The target is a WYL domain-containing protein from Bacillaceae, possibly a single domain of it: MLGLFKNSLDNKQKLIIFYIDSDNKVTERYIRVIEIKENSILAYCFYRKQVRTFNMENILSAGKVRKKVGA

The starting binder is a 122-residue nanobody: DVQLVESGGGLVQPGGSLRLSCAASGFTSSISAMGWFRQAPGKEREFIGAIKISNGDKFYAVSVKGRFTISRDNSKNTLYLQMNSLRPEDTAVYYCAAFYRDYYDYYIYIYWGQGTLVTVSS

A model of the two together, with the target as the first chain:
Amino acid sequence: MLGLFKNSLDNKQKLIIFYIDSDNKVTERYIRVIEIKENSILAYCFYRKQVRTFNMENILSAGKVRKKVGA
Amino acid sequence: DVQLVESGGGLVQPGGSLRLSCAASGFTSSISAMGWFRQAPGKEREFIGAIKISNGDKFYAVSVKGRFTISRDNSKNTLYLQMNSLRPEDTAVYYCAAFYRDYYDYYIYIYWGQGTLVTVSS
């Protein structure tokens, strides 16, 4: 998972995460990593159009943004 | 592909207990977390809780914290939900979910079970 965050940081790659927010709800977030900290990441959130801190412990899954749907 | 099969739903009286199970099969090595959701009649699907596979960290919705416990059998890819102190407002269809990341294309998905009905009534 850290490899994906590093790639996003280094190459400005957009990521998608399933994230548990402060209301204890699972949300789907599109992000671009700005800084990797020990227990969190600072990232631009495309839905909110703002920079947010995401706690790594609250990230349930992270992956690449789907470019083109194959199967 | 991942298949999820829930079991353990039923009718229970207020204050009672029930244990739900969810067996995951198929290509399970790419599941990063598993969890439970529920949907009561006329309401949106509600997150109940989840467990991260990598470290066992657990998360619970405020409405169930202290009453519900998530656990996982590491050897069987089976997720459990122990529900105690059940209330009529816990009546819902309970869905197992697997938070999946494809190892080859790195896309993420949620796989859902078909659900199991829990009714809490006198």

Numbering is sequential along each chain and follows no antibody scheme. All structures and effects on binding described here are computed, and none is measured.

The site lies mostly on target strands, where Ile16, Phe18, Ile20, Val26 and Leu60 offer a hydrophobic surface. The nanobody's first binding loop, CDR1, meets target Leu60 and Ser61, while CDR2 covers target Ile20 and Met56 through Leu60. The framework rests around target Asn24 and Val26. CDR3 spans target Phe18 and the stretch from Leu60 to the basic Lys64 and Arg66.

Each candidate carries binder mutations made on the incumbent, the best design so far.

## Candidate 1: position 32

Serine 32 to asparagine alters a CDR1 residue that hydrogen-bonds to target Ser61 and the Leu60 backbone. The mutation is predicted to be tolerated, without displacing the incumbent. Asn32 loses the backbone bond but still bonds to Ser61 and rests against it, suggesting that the lost bond is dispensable.

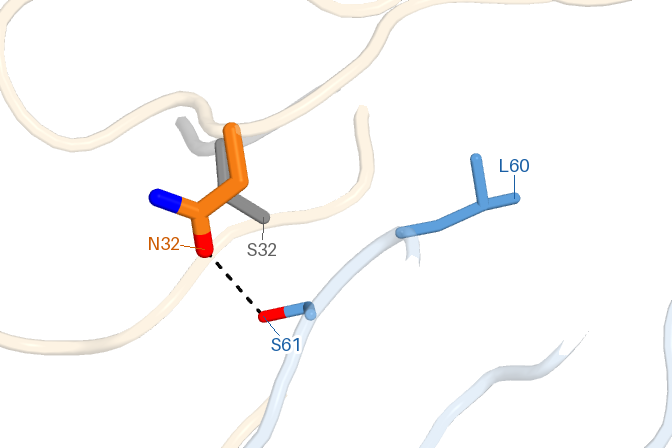
Serine 32 to asparagine, with the old side chain gray, the new one orange, and target Leu60 and Ser61 blue. In every panel, a dashed line is a polar contact in that particular model; the text follows the consensus of the predictions, so the two can differ.

## Candidate 2: positions 108 and 109

In CDR3, isoleucine 108 to leucine accompanies tyrosine 109 to proline. Ile108 touches target Ile16, Ile17, Phe18, Ser61 and Ala62, and Tyr109 meets target Arg66. The pair is predicted to diminish binding and is dropped. No reliable complex emerges; proline may distort the loop, but the two effects cannot be separated.

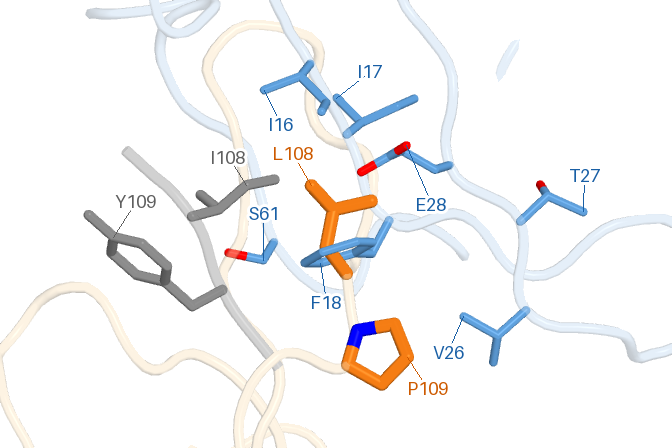
Isoleucine 108 to leucine and tyrosine 109 to proline, overlaid on the incumbent's pose near target Ile16, Phe18 and Ser61.

## Candidate 3: positions 33 and 108

Alanine 33 to glycine removes a CDR1 methyl group from target Leu60, while isoleucine 108 to leucine reshapes the contact around target Phe18. This candidate is inferior by the score. Its placement is uncertain, though lost packing and a floppier CDR1 could contribute.

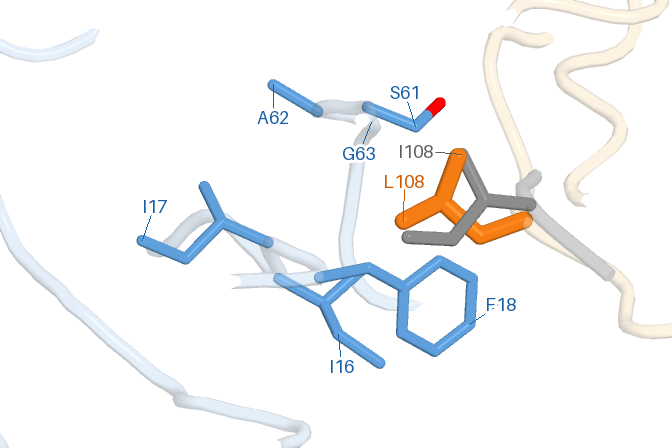
Isoleucine 108 to leucine beside target Ile16, Phe18 and Ala62.

## Candidate 4: positions 32 and 33

Serine 32 to methionine and alanine 33 to phenylalanine enlarge the CDR1 residues facing target Leu60 and Ser61. A weaker binder is expected, so the incumbent stays. Crowding is a plausible cause, but there is no dependable structure to confirm it.

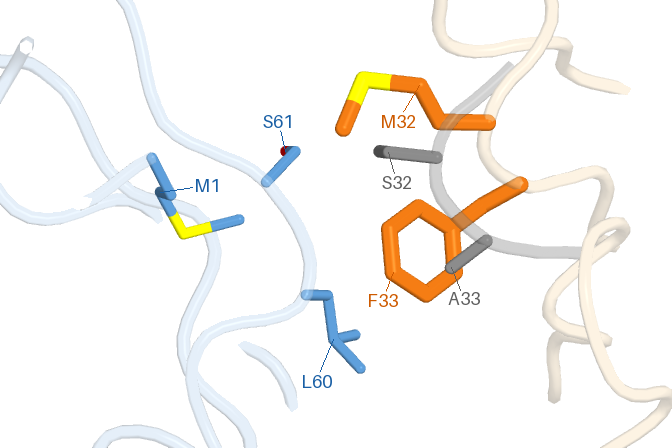
Serine 32 to methionine and alanine 33 to phenylalanine near target Met1, Leu60 and Ser61.

## Candidate 5: position 33

Alanine 33 to methionine, alone, lengthens the side chain touching target Leu60. It is predicted to be damaging, and the binding geometry is unresolved. Since methionine ordinarily suits a leucine neighbor, the likely problem is lack of room.

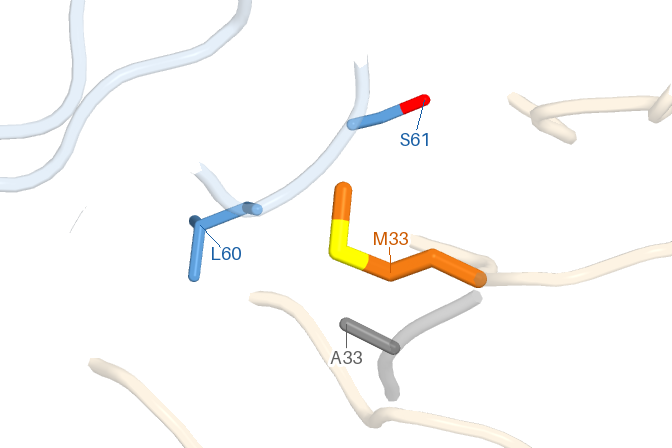
Alanine 33 to methionine beside target Leu60 and Ser61.

## Candidate 6: positions 32 and 106

Serine 32 to threonine, beside target Leu60 and Ser61, comes with tyrosine 106 to proline. In CDR3, Tyr106 lies against target Lys64, and their backbones share a hydrogen bond. The candidate is predicted to bind more weakly and cannot be placed reliably. Proline lacks an amide hydrogen and could disrupt that backbone pairing, although threonine may also contribute.

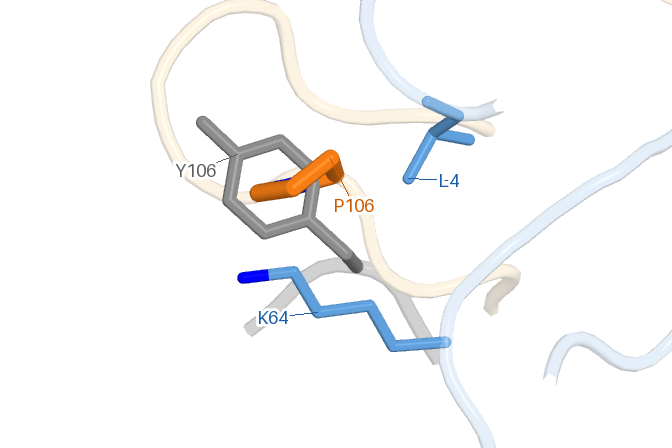
Tyrosine 106 to proline near target Leu4 and Lys64.

## Candidate 7: position 99

Phenylalanine 99 to methionine replaces a CDR3 ring that bridges target Phe18, Val26 and Leu60. By the score it is inferior, and Phe99 stays. The new contacts are uncertain, but a flexible chain probably fills this hydrophobic space less well than a broad, rigid ring.

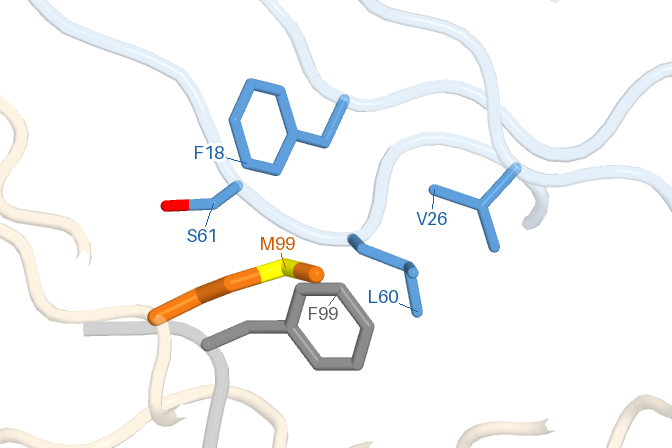
Phenylalanine 99 to methionine among target Phe18, Val26 and Leu60.

## Candidate 8: positions 106 and 107

Tyrosine 106 to isoleucine and tyrosine 107 to alanine remove neighboring CDR3 rings. Both touch target Lys64, and Tyr107 also reaches target Val65 and Arg66. Together the mutations are predicted to diminish binding. No trustworthy arrangement is found; alanine may be too short to cover this stretch.

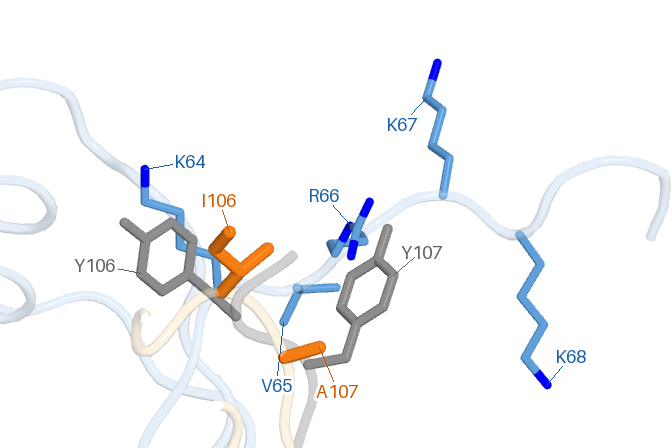
Tyrosine 106 to isoleucine and tyrosine 107 to alanine along target Lys64 through Lys68.

## Candidate 9: position 101

Arginine 101 to threonine shortens a CDR3 residue that only grazes target Leu4, Ser61, Ala62 and Gly63. The mutation is predicted to boost binding greatly, and this candidate becomes the incumbent.

Thr101 hydrogen-bonds to target Ser61 and the Ala62 backbone. Elsewhere, binder Tyr106 gains target Leu4, binder Phe47 gains target Lys25, and binder Phe99 trades target Val26 and Leu60 for Ser61. A compact hydroxyl-bearing residue probably fits against this strand better than a long, charged one that is costly to immobilize.

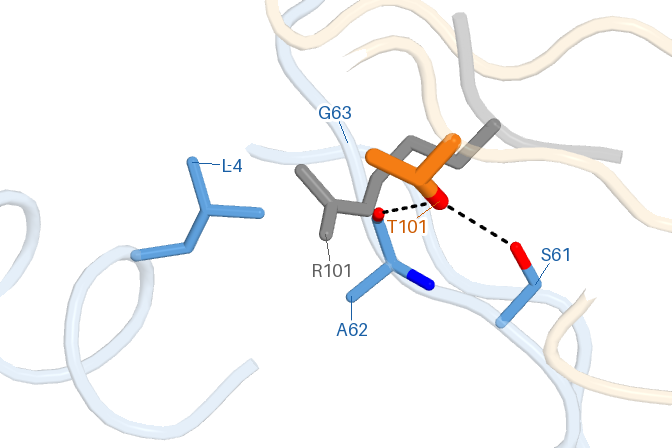
Arginine 101 to threonine beside target Leu4, Ser61, Ala62 and Gly63.

## Candidate 10: positions 107 and 109

Tyrosine 107 to tryptophan enlarges the ring on target Lys64 and Arg66, and tyrosine 109 to lysine replaces one that now just brushes Arg66. The result is expected to be a weaker binder and is set aside. Trp107 keeps only Arg66, Lys109 skims target Phe18, and binder Ala50 and Phe59 lose target Leu60. This pattern suggests a shift that loosens CDR2.

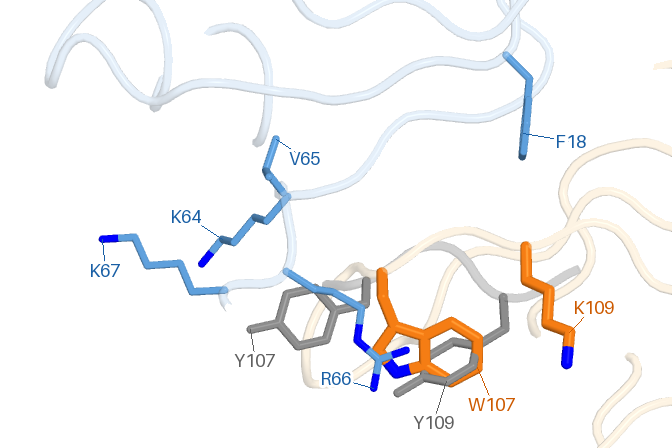
Tyrosine 107 to tryptophan and tyrosine 109 to lysine near target Phe18, Lys64 and Arg66.

## Candidate 11: position 107

Tyrosine 107 to aspartate puts a negative charge where the ring meets target Lys64 and Arg66. It is predicted to be severely damaging. Asp107 does form a salt bridge with Arg66, but it leaves Lys64, and binder Ile108 loses its backbone bond to Arg66. An exposed charge pair apparently cannot replace a ring lying along these long side chains.

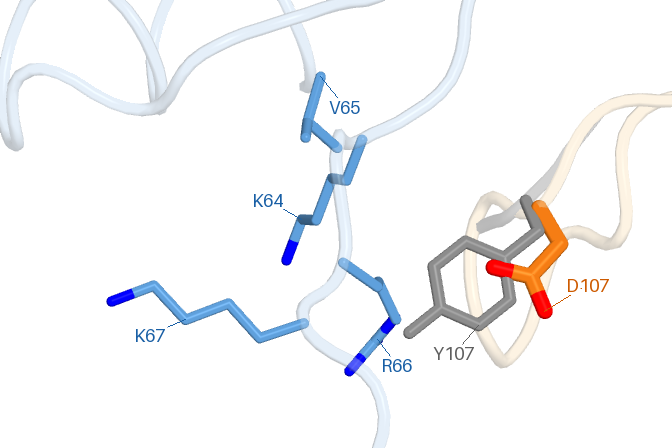
Tyrosine 107 to aspartate beside target Lys64 and Arg66.

## Candidate 12: positions 57 and 108

Aspartate 57 to serine removes a CDR2 negative charge near target Glu57. It comes with isoleucine 108 to leucine, at the patch formed by target Ile16, Phe18 and Ser61 through Gly63. Predicted binding is about unchanged, and neither is kept. Ser57 hardly reaches Glu57, while Leu108 loses Ile16 and Gly63. Relief of repulsion may offset poorer packing, or both effects may be small.

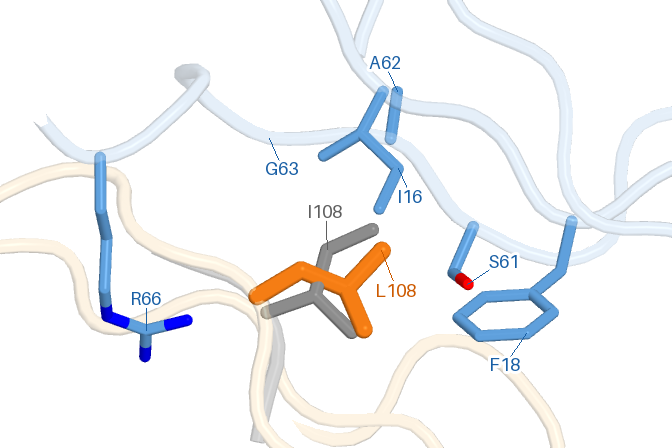
Isoleucine 108 to leucine near target Ile16, Phe18, Gly63 and Arg66.

## Candidate 13: positions 32 and 106

Serine 32 to proline removes the hydroxyl facing target Leu60 and Ser61, and tyrosine 106 to phenylalanine trims the residue on target Leu4 and Lys64. The pair is predicted to be tolerated, leaving the incumbent in place. Pro32 rests on Ser61, and Phe106 preserves the tyrosine's contacts, including its backbone bond. Neither hydroxyl appears essential.

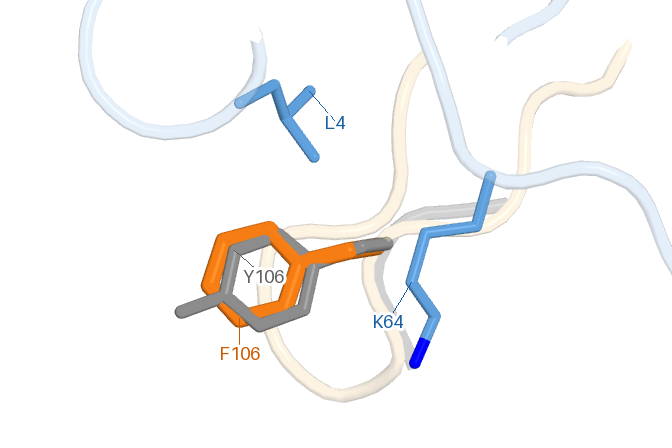
Tyrosine 106 to phenylalanine beside target Leu4 and Lys64.

## Candidate 14: positions 107 and 108

Tyrosine 107 to histidine shrinks the ring on target Lys64 and Arg66, while isoleucine 108 to alanine shortens the residue on the target's Ile16 and Phe18 patch. This candidate is predicted to bind more weakly. His107 keeps both partners and adds a hydrogen bond to the target Val65 backbone, but Ala108 retains only Phe18. Lost burial at 108 is a likely cause, though it is not isolated.

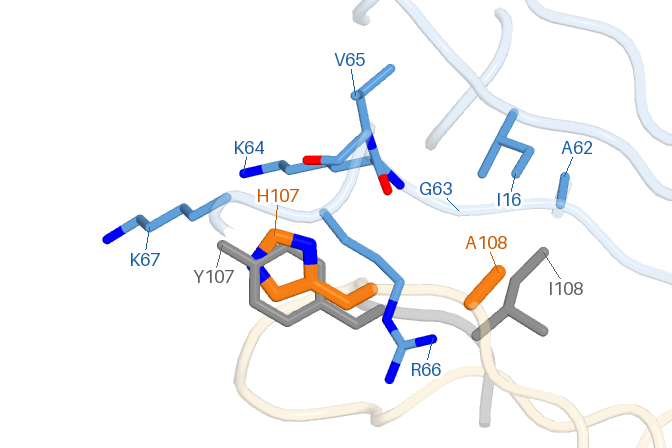
Tyrosine 107 to histidine and isoleucine 108 to alanine near target Ile16 and Ala62 through Lys67.

## Candidate 15: positions 59 and 101

Phenylalanine 59 to valine removes a CDR2 ring from target Ile20, Asn58 and Leu60. Threonine 101 to valine replaces the hydrogen-bond partner of target Ser61 and Ala62. The candidate is far inferior by the score, with no credible bound model. Reduced hydrophobic cover, the missing hydroxyl, or both could be responsible.

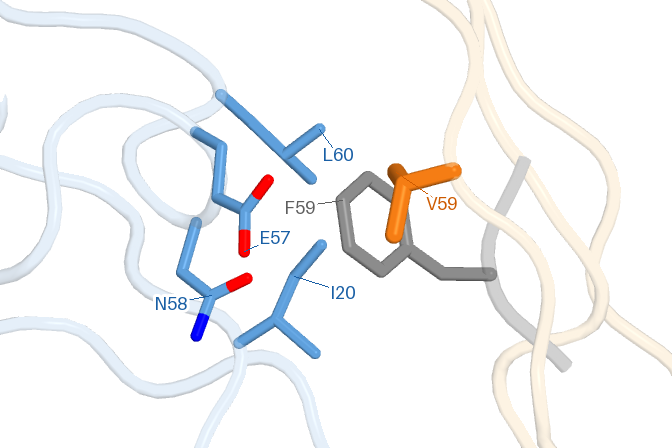
Phenylalanine 59 to valine near target Ile20, Asn58 and Leu60.

## Candidate 16: positions 52 and 107

Lysine 52 to phenylalanine changes a CDR2 residue that hydrogen-bonds to the backbone of target Met56, Glu57 and Ile59. Tyrosine 107 to tryptophan accompanies it, at target Lys64 and Arg66. A much weaker binder is expected. Its orientation is unresolved, but phenylalanine cannot donate hydrogen bonds to backbone carbonyls, which may compound any cost of tryptophan.

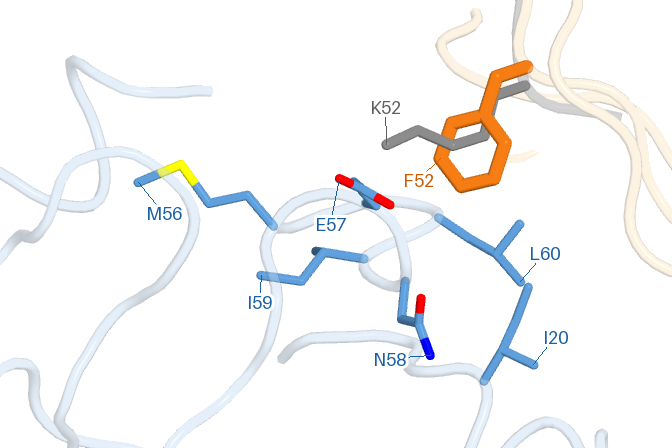
Lysine 52 to phenylalanine beside target Met56, Glu57 and Ile59.

## Candidate 17: positions 57 and 110

Aspartate 57 to arginine reverses the charge near target Glu57, and isoleucine 110 to leucine alters a CDR3 contact with target Phe18. The pair is predicted to be advantageous, and both join Thr101 in the new incumbent.

Arg57 forms a salt bridge with Glu57, while Leu110 stays on Phe18. Turning repulsion into attraction is the most evident explanation, although leucine may contribute. Binder Phe99 also regains target Leu60, and Thr101 gives up its bond to target Ser61.

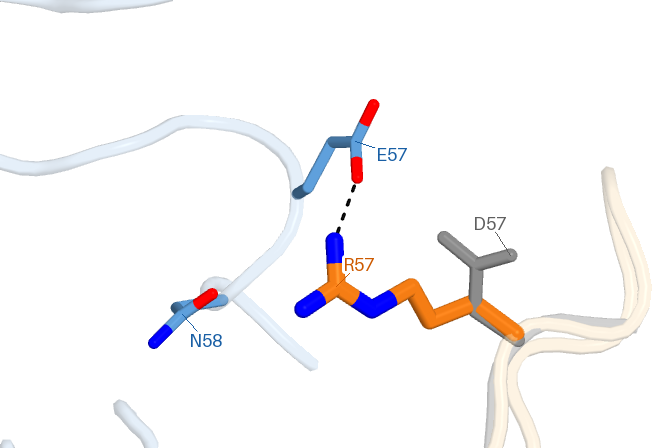
Aspartate 57 to arginine beside target Glu57 and Asn58.

## Candidate 18: positions 32 and 106

Serine 32 to lysine replaces a residue bonded to the target Leu60 backbone, and tyrosine 106 to aspartate replaces the ring on target Leu4 and Lys64. This candidate is predicted to bind more tightly and becomes the incumbent.

Lys32 lies against target Ser61, while Asp106 keeps both partners and the backbone bond. Binder Phe99 and Tyr107 recover target Val26 and Val65, respectively. Better neighboring packing or attraction between Asp106 and Lys64 may help, but no salt bridge appears there, and neither mutation can take sole credit.

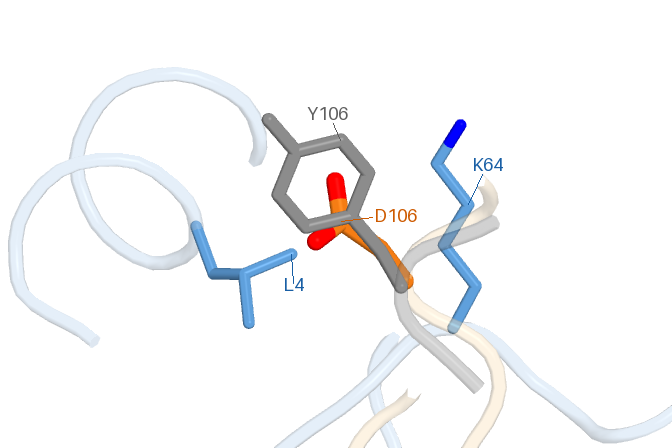
Tyrosine 106 to aspartate beside target Leu4 and Lys64.

## Candidate 19: position 57

Arginine 57 to tyrosine removes a positive charge that now only skims target Glu57. The mutation is predicted to diminish binding sharply, so arginine stays. Tyr57 makes similarly little contact. Farther away, binder Thr101 loses its bond to target Ala62, and binder Asp106 leaves target Leu4 while gaining a salt bridge with target Lys64. The local contacts do not explain so large a drop; longer-range electrostatics may matter.

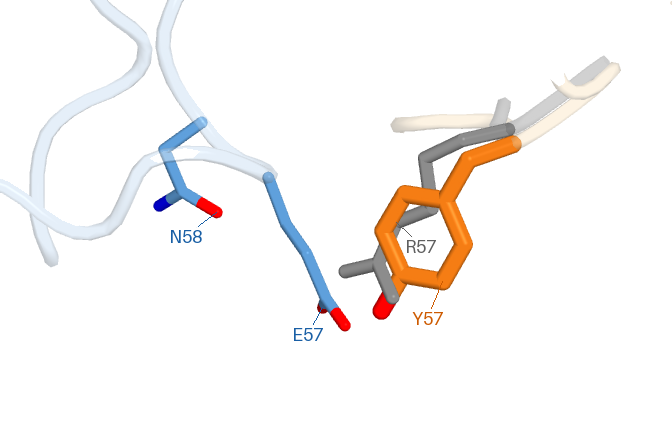
Arginine 57 to tyrosine beside target Glu57 and Asn58.

## What the target wants

Candidate 18 is the best design, far superior to the start by the score, and its interface is modelled with confidence. It carries Lys32, Arg57, Thr101, Asp106 and Leu110.

Its sequence is: DVQLVESGGGLVQPGGSLRLSCAASGFTSSIKAMGWFRQAPGKEREFIGAIKISNGRKFYAVSVKGRFTISRDNSKNTLYLQMNSLRPEDTAVYYCAAFYTDYYDDYIYLYWGQGTLVTVSS

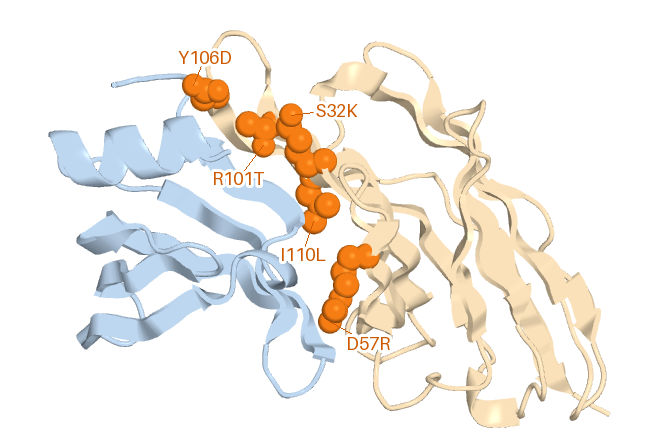
The final complex, with the target pale blue, the binder pale orange, and side chains that differ from the start as orange spheres.

The predictions favor close hydrophobic cover of the target's Ile16, Phe18, Ile20, Val26 and Leu60. In the binder, that means aromatic rings at 59 and 99, a small alanine at 33, and sizable aliphatic residues at 108 and 110. Framework Phe37 and Phe47 complete this surface, though neither is varied.

Around that core, they favor hydrogen bonds to the target backbone from binder Lys52, Thr101 and the main chain at 106 and 108. Threonine at 101 is the clearest single predicted gain. Arginine is preferred at binder position 57, near target Glu57, and tyrosine at 107, across target Lys64 and Arg66. Binder positions 32 and 106 accept varied chemistry, with lysine and aspartate the favored pairing.

The predictions argue against bulk at 33, methionine at 99, tyrosine at 57 and aspartate at 107, despite its salt bridge. With less certainty, because the mutations come in pairs, they also disfavor proline at 106 or 109, tryptophan at 107, phenylalanine at 52, and smaller residues at 59 or 108.